User: The target is a bacterial 3-deoxy-D-manno-octulosonate 8-phosphate phosphatase: MGIDKLSDASGFEKIKLLVMDCDGVLTDGRLFFTVSGETIKVFNVRDGQGLVMWHAAGGISAIISGRDSGGIIEKRAEELGIEHVRTNSMDKAADLRRILTASGLKAEETAYMGDDVGDIAVLDLVGLPIAVADAAEEILPHCSIVTNAAGGEGAVREVIDKLLAAKNKSDQ
The starting design is a 68-residue minibinder: RSRRPIQNLDDPADLAELRAYVARGRRDVMLPDPEDLPFRVLTAPDGGPEVVPAEEAEAVAERLRRAA

Predicted starting complex, target first:
């Protein structure tokens, strides 16, 4: 099975948990430092609104990041109601399994959005593995869907719109 | 393809790039805790963030207050 453009994709109706990498998915992947460490991340407003809408519809979300970003990721998650946050992850697949255990959800009910090779183990684990438009080419064989928007440019919002649309159809 | 450039905000050129990026609109920014930084984040008249060098911050803040 090849990779699909988001507009042609299916499999959203079974998803209860949206899990995202932070850098390169919620952001464009740029890292901003001073001598004090990482001091700012730049997020997309529409992704944020989308996550609030997802949660209001009963959806659950999570962030798994390989970086310790000085509390930035935790503050953003708290602001948006993202339930599970794993930072400084040395093994993203293990962290996903911990989230699944804590939430009582299945890998088959999980979508994961990634952008680089550190995401492959998680992409191989979940029911709906998704690459952002500007993801590293190496992850594409591990994904069933690619977004139209790049990381930090609304890719998360695109996926959420499909998730919400699928919920509306299943209610009919 | 790697898309993860590292920017040094103590360098004025890199700070200018961040400032331009945020000014494109539809951005939301998050900082860890207040601290003595080479920049400030102010609220523009449209409600969005505006990143300014620390040395400009008082003047820009005053201008934005009058515009609000």
């Amino acid at each position: 099975m090849g990779i699909d453009k988001l507009s042609d994709a299916s499999g959203f109706e079974k998803i209860k948990l949206l899990v995202m990498d932070c850098d390169g998915v919620l952001t464009d992947g740029r890292l901003f430092f001073t001598v004090s460490g990482e001091t700012i991340k730049v997020f997309n407003v529409r992704d944020g609104q989308g996550l609030v809408m997802w949660h209001a519809a009963g959806g659950i979300s999570a962030i798994i990041s390989g970086r310790d970003s000085g509390g930035i990721i935790e503050k953003r998650a708290e602001e948006l109601g993202i339930e599970h946050v794993r930072t400084n992850s040395m093994d993203k697949a293990a962290d996903l399994r911990r989230i699944l255990t804590a939430s009582g959800l299945k890998a088959e009910e999980t979508a994961y959005m990634g952008d680089d090779v550190g995401d492959i183990a998680v992409l191989d684990l979940v029911g709906l593995p998704i690459a952002v438009a500007d993801a590293a080419e190496e992850i594409l064989p591990h994904c069933s869907i690619v977004t139209n928007a790049a990381g930090g440019e609304g890719a998360v919002r695109e996926v959420i719109d499909k998730l919400l649309a699928a919920k509306n159809k299943s209610d009919q | 393809r790697s898309r993860r450039p590292i920017q040094n905000l103590d360098d004025p050129a890199d700070l200018a790039e961040l400032r331009a990026y945020v000014a494109r609109g539809r951005r939301d920014v998050m900082l860890p805790d207040p601290e003595d930084l080479p920049f400030r984040v102010l609220t523009a008249p449209d409600g969005g963030p505006e990143v300014v060098p620390a040395e400009e911050a008082e003047a820009v803040a005053e201008r934005l207050r009058r515009a609000a």
Where does it sit?

Model: The binder's first strand pairs with target L31 and F33, and its second with target K41 and F43, beside a target helix bearing I72, K75 and R76. The binder's first helix covers target F32, I40 and V42. All structures and binding effects here are computed predictions, not measurements.

User: True or false: with Q7N/R24I/R26F, the binder is predicted to bind less well.

Model: True, and the model cannot place it reliably. Originally, binder Q7 pairs with target L31 and F33, R24 forms a salt bridge with target E153, and R26 lies against target R46. Losing the bridge may matter, but no mutation is tested alone.

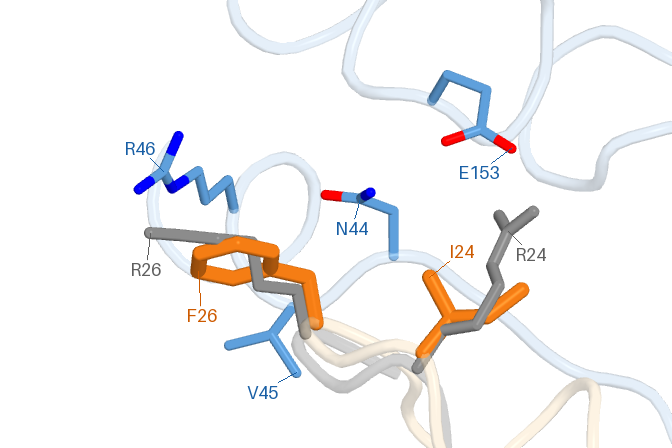
R26F and R24I near target V45, R46 and E153, with old side chains gray, new ones orange and target residues blue. In every panel, a dashed line is a polar contact in that particular model; only those that persist from model to model count as bonds in the text.

User: Would R3G/D33A/V41L help or hurt?

Model: Hurt, by the prediction, and the pose becomes uncertain. Binder R3, D33 and V41 only graze the target, near D28, K75 and I40 respectively, so their contacts don't explain the loss.

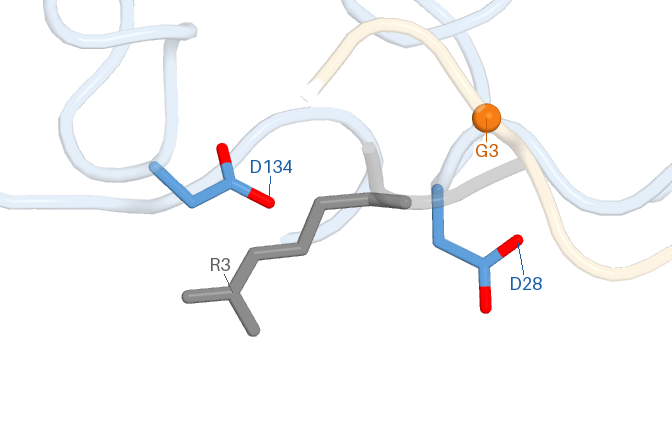
R3G overlaid on the earlier pose, near target D28 and D134.

User: If the binder acquires R4H/D10V/M30E, which way does binding move?

Model: Sharply downward, the model suggests, with no dependable pose. Binder R4 has no steady partner, D10 hydrogen-bonds to target V35's backbone, and M30 nestles among target F43, I72, K75 and R76. Glutamate may suit that partly greasy spot poorly, despite the positive charges nearby.

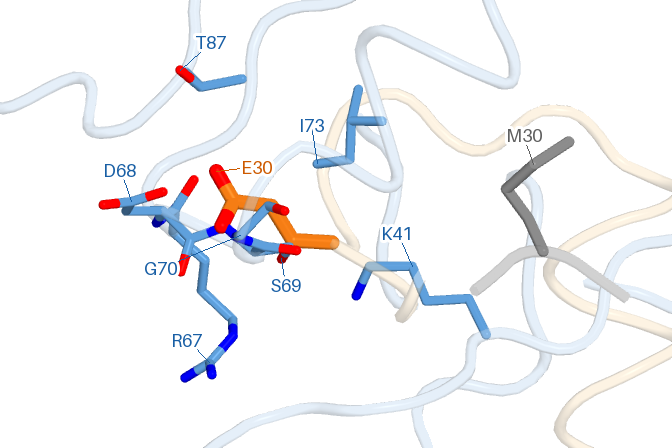
M30E overlaid on the earlier pose, near target K41, R67 and G70.

User: Should the D28L mutant bind worse than the starting design?

Model: No, it is predicted to bind better, and becomes the best design so far. Binder D28 pairs with target F43 and forms a salt bridge with R76, whereas L28 rests on target I40 and V42. The binder's strand slips by one residue: R27 takes the old place of D28, and V29 that of M30. Leucine plausibly prefers the hydrophobic side, and R27 gains a salt bridge with target E79, which may have repelled the aspartate.

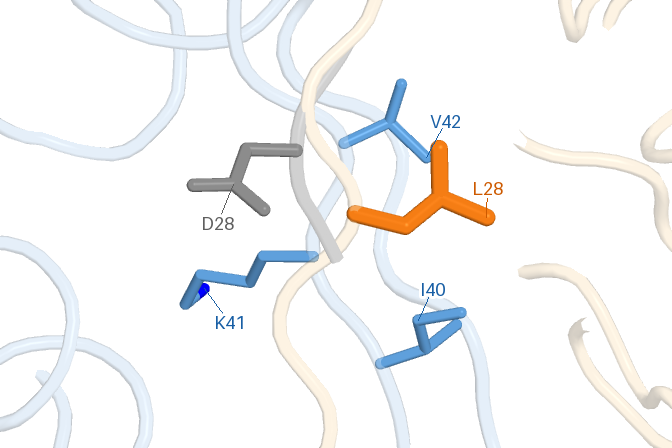
D28L by target I40, K41 and V42, with the old binder overlaid on the new pose.

User: True or false: adding R3F/V29P/M30K weakens predicted binding.

Model: True, greatly, and no trustworthy pose emerges. Binder R3 has no steady contact, but V29 now pairs with target K41 and M30 touches target I40. Proline lacks the backbone NH used in strand pairing, and lysine puts charge beside a hydrophobic residue; either could be responsible.

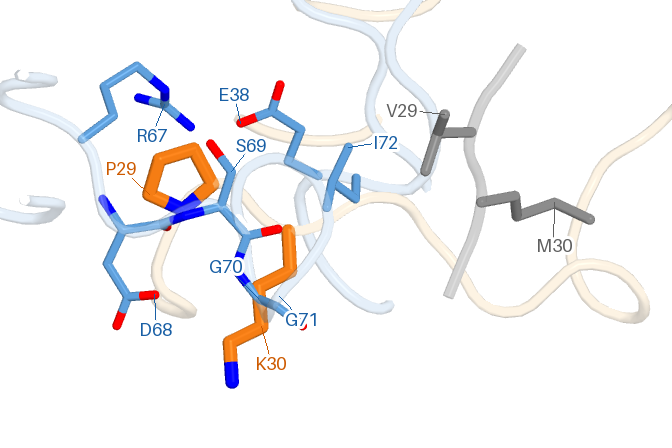
V29P and M30K overlaid on the earlier pose, near target E38, G70 and I72.

User: Does P5D help or hurt?

Model: It is expected to hurt. Proline and aspartate in this binder loop make the same backbone hydrogen bond to target L31, so the contacts give no reason. Proline's rigidity may help hold the segment ready to pair.

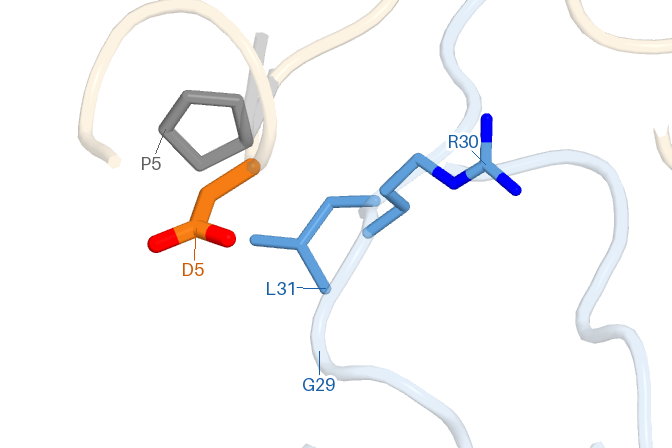
P5D beside target G29, R30 and L31.

User: Suppose the best design so far gains D10L/L28W/L31E. Where does binding go?

Model: Far down, in the prediction, leaving the placement unclear. Binder D10 can no longer offer its carboxylate near target V35, a bulky ring replaces L28 on target I40 and V42, and a charge replaces binder L31 against target I72. Any could contribute.

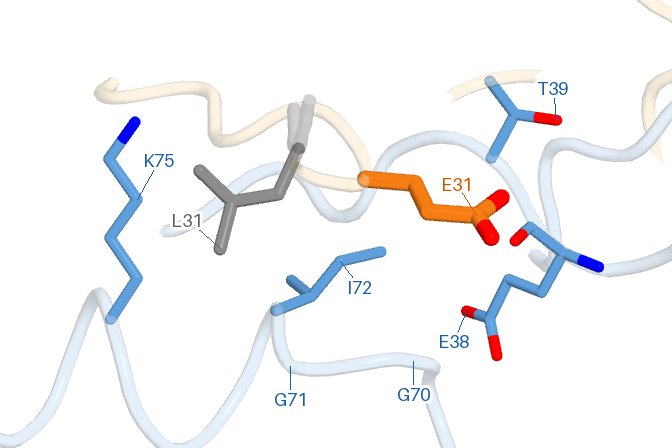
L31E near target T39, I72 and K75.

User: Is P5M/Q7W/G25I likely to bind worse than the best design so far?

Model: Yes, far worse by the prediction, with no settled pose. All three binder positions make backbone hydrogen bonds: P5 to target L31, Q7 to target L31 and F33, and G25 to target V45. Larger side chains might disturb that geometry.

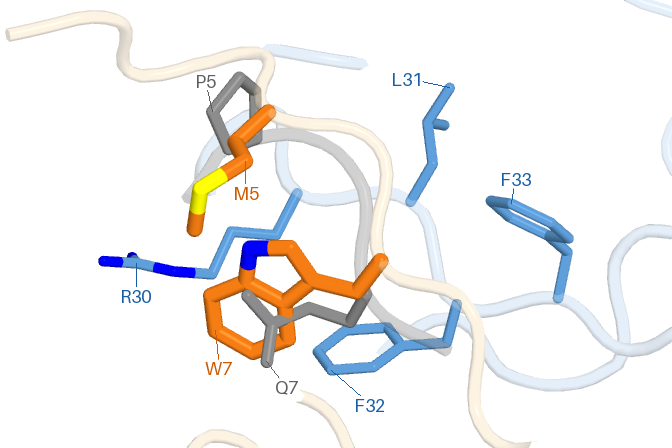
Q7W and P5M along target R30, L31, F32 and F33.

User: True or false: R26I/R27K/L28Q lowers predicted binding.

Model: True, by a lot. The binder's strand slips back: Q28 leaves target I40 and V42 to hydrogen-bond with R76 and E79. Binder K27 takes over the salt bridge to target E153 from position 26, while I26 lies against target R46. The bridge from binder R27 to target E79 disappears, and the new contacts apparently fail to compensate.

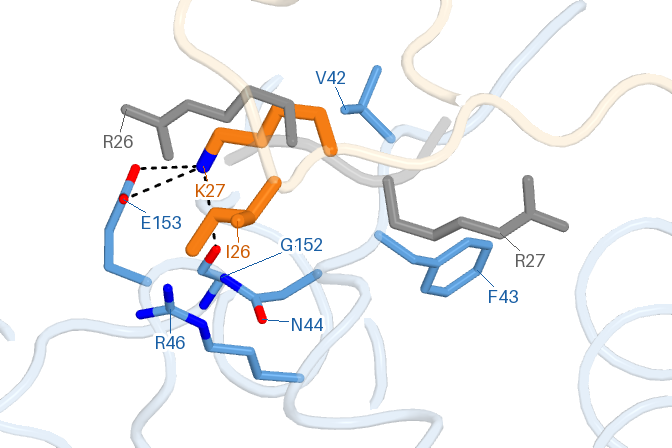
R27K and R26I near target V42, R46 and E153, with the old binder overlaid on the new pose.

User: Would D10M/L28V/F39H help the interaction or hurt it?

Model: Hurt it badly, the model says, and the pose is unresolved. Binder L28 and F39 both lean on target I40, which shorter valine and more polar histidine may cover less well. The mutant also replaces binder D10, next to target T34 and V35.

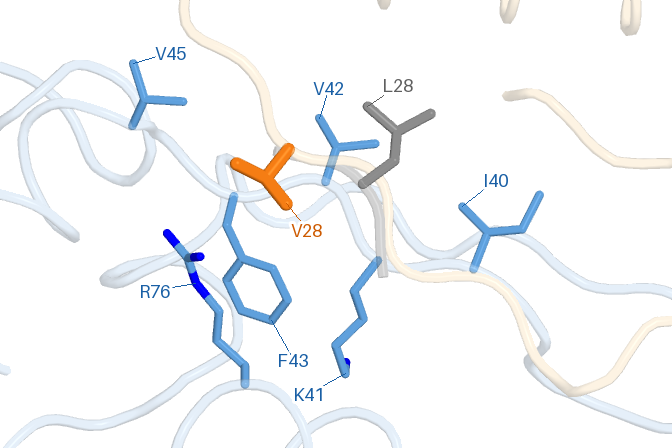
L28V near target I40, V42 and F43.

User: With R3V/R26L/L37D, which direction does binding take?

Model: Steeply downward in the model, without a reliable placement. Binder R3 has no steady partner, but leucine cannot keep R26's salt bridge with target E153, and aspartate puts charge where binder L37 meets target T34 and T39.

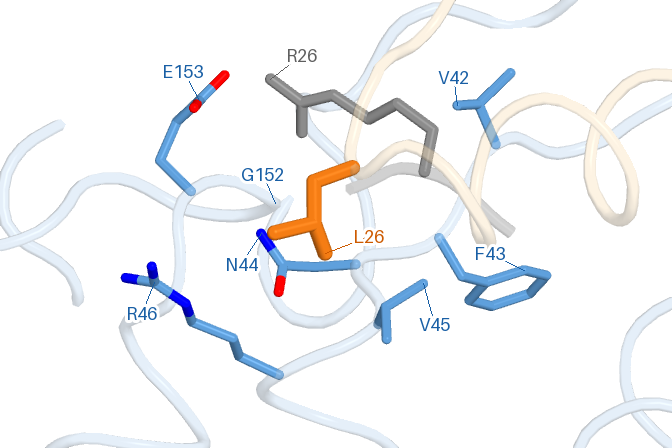
R26L overlaid on the earlier pose, near target V42, G152 and E153.

User: Should L9T/E17V/R24Y bind worse than the best design so far?

Model: Yes, predicted binding is much weaker and the pose doubtful. Binder E17 and R24 only brush target R30 and V45, whereas L9 pairs with target F33 and rests against F32 and T34. Small, polar threonine there is a plausible but unproven cause.

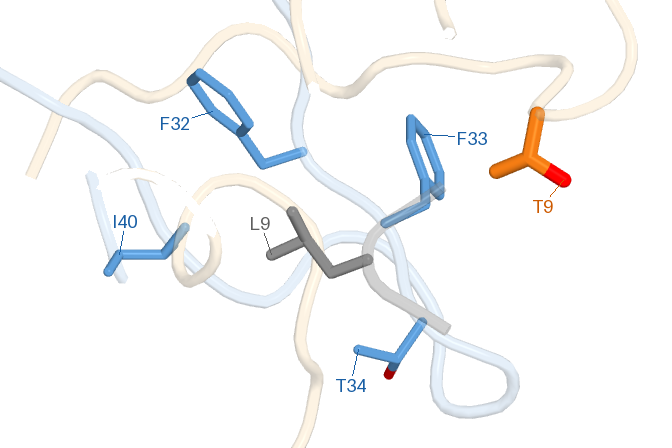
L9T overlaid on the earlier pose, near target F32, F33 and T34.

User: True or false: Q7L/L28D/L37N makes predicted binding weaker.

Model: False; it is stronger, and this becomes the best design so far. Binder L7 keeps glutamine's backbone pairing and contact with target F32, and also reaches target R30. Binder D28 restores the original strand alignment and the salt bridge to target R76. Binder N37 trades leucine's packing for a hydrogen bond to target T39's backbone, and R4 gains a salt bridge with target D21. Since D28L helps alone, the gain may come from the other two mutations or the combination.

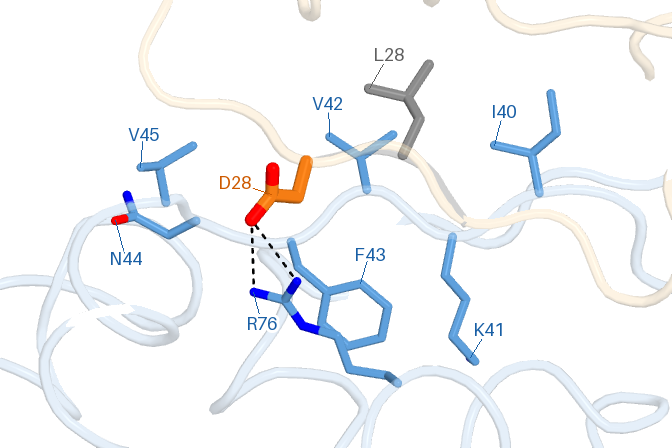
L28D near target I40, V42, F43 and R76.

User: Would D10R help or hurt?

Model: Hurt, according to the model. Binder R10 touches target V35 but loses aspartate's hydrogen bond to its backbone and the contact with target T34. Binder R4 also lets go of target D21 and D23, so the cause may not be purely local.

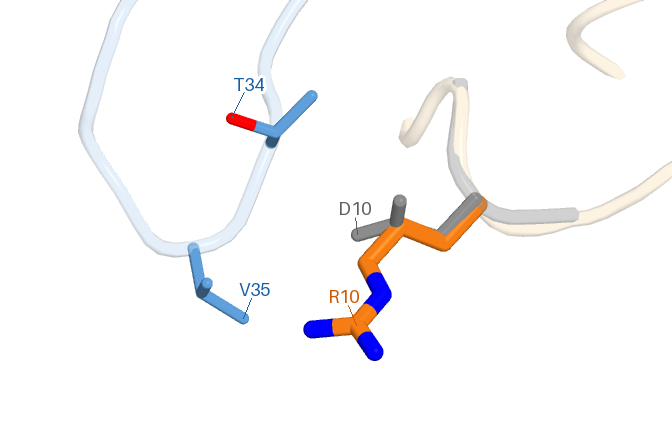
D10R beside target T34 and V35.

User: If the best design so far acquires R1L/Y21D/F39W, how does binding move?

Model: Strongly downward, the prediction says. Binder position 1 stays unengaged, and W39 touches target T39 and I40 as phenylalanine does. Binder Y21 spans target D28, R30 and V42, while aspartate keeps only R30, through a salt bridge. Losing the ring's coverage seems the likeliest cause, though binder D10 also loses its contacts.

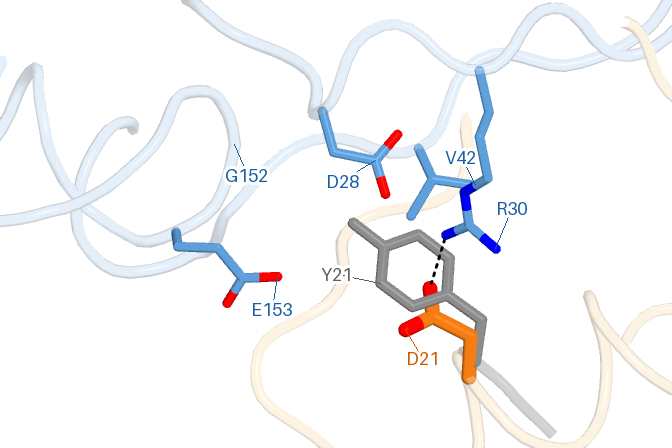
Y21D near target D28, R30 and V42.

User: Should M30I/P32A/F39L bind worse than the best design so far?

Model: No, it is expected to bind better, and is kept. Binder I30 retains methionine's contacts and adds target I72. Binder A32 still touches target I72 and gains a backbone hydrogen bond with target T39, perhaps because alanine has the NH that proline lacks. Binder L39 keeps phenylalanine's contacts with target T39 and I40. The credit cannot be divided.

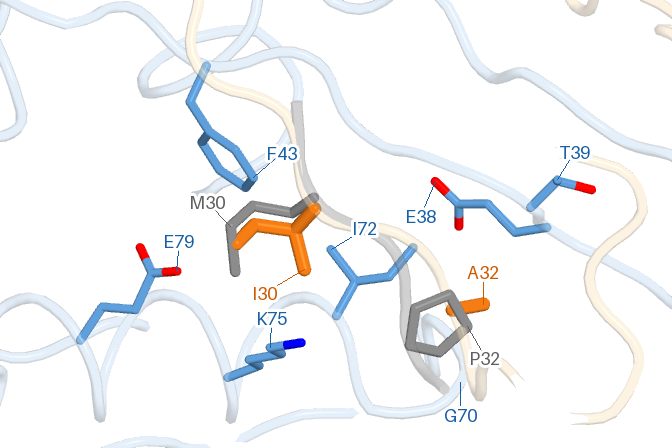
M30I and P32A near target T39, F43, I72 and K75.

User: Which design is best overall?

Model: That last mutant, which carries Q7L/M30I/P32A/L37N/F39L relative to the start. It is predicted to bind far better than the starting design, with a confidently modeled interface.
Its sequence is: RSRRPILNLDDPADLAELRAYVARGRRDVILADPEDNPLRVLTAPDGGPEVVPAEEAEAVAERLRRAA

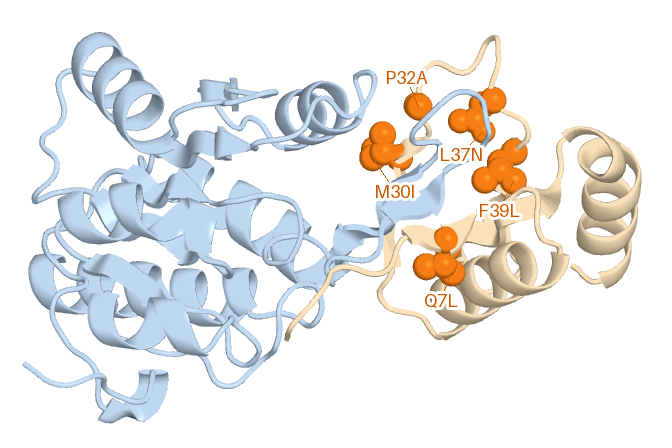
The final complex, with the target pale blue, the binder pale orange and side chains that differ from the start as orange spheres.

User: What does this target want from a binder?

Model: The predictions favor backbone pairing along two target stretches: L31 to F33, through binder P5, L7 and L9, and T39 to V45, through binder R26, D28, I30 and A32. They favor hydrophobic side chains over target F32, I40 and V42, supplied by binder L7, L9, L18, V29 and L39, with tyrosine at 21 and isoleucine at 30 against target F43 and I72. Around these, binder R27 meets target E153, D28 meets target R76, R4 meets target D115 and D116, and N37 bonds to target T39's backbone.

They disfavor aspartate at binder position 5 and arginine at 10. Less certainly, because the evidence comes from combined mutations, they argue against proline within the second strand, charge at binder positions 30 and 31, and small polar residues at 9 and 21. Changes at binder position 28 need particular care, since they can realign the whole strand.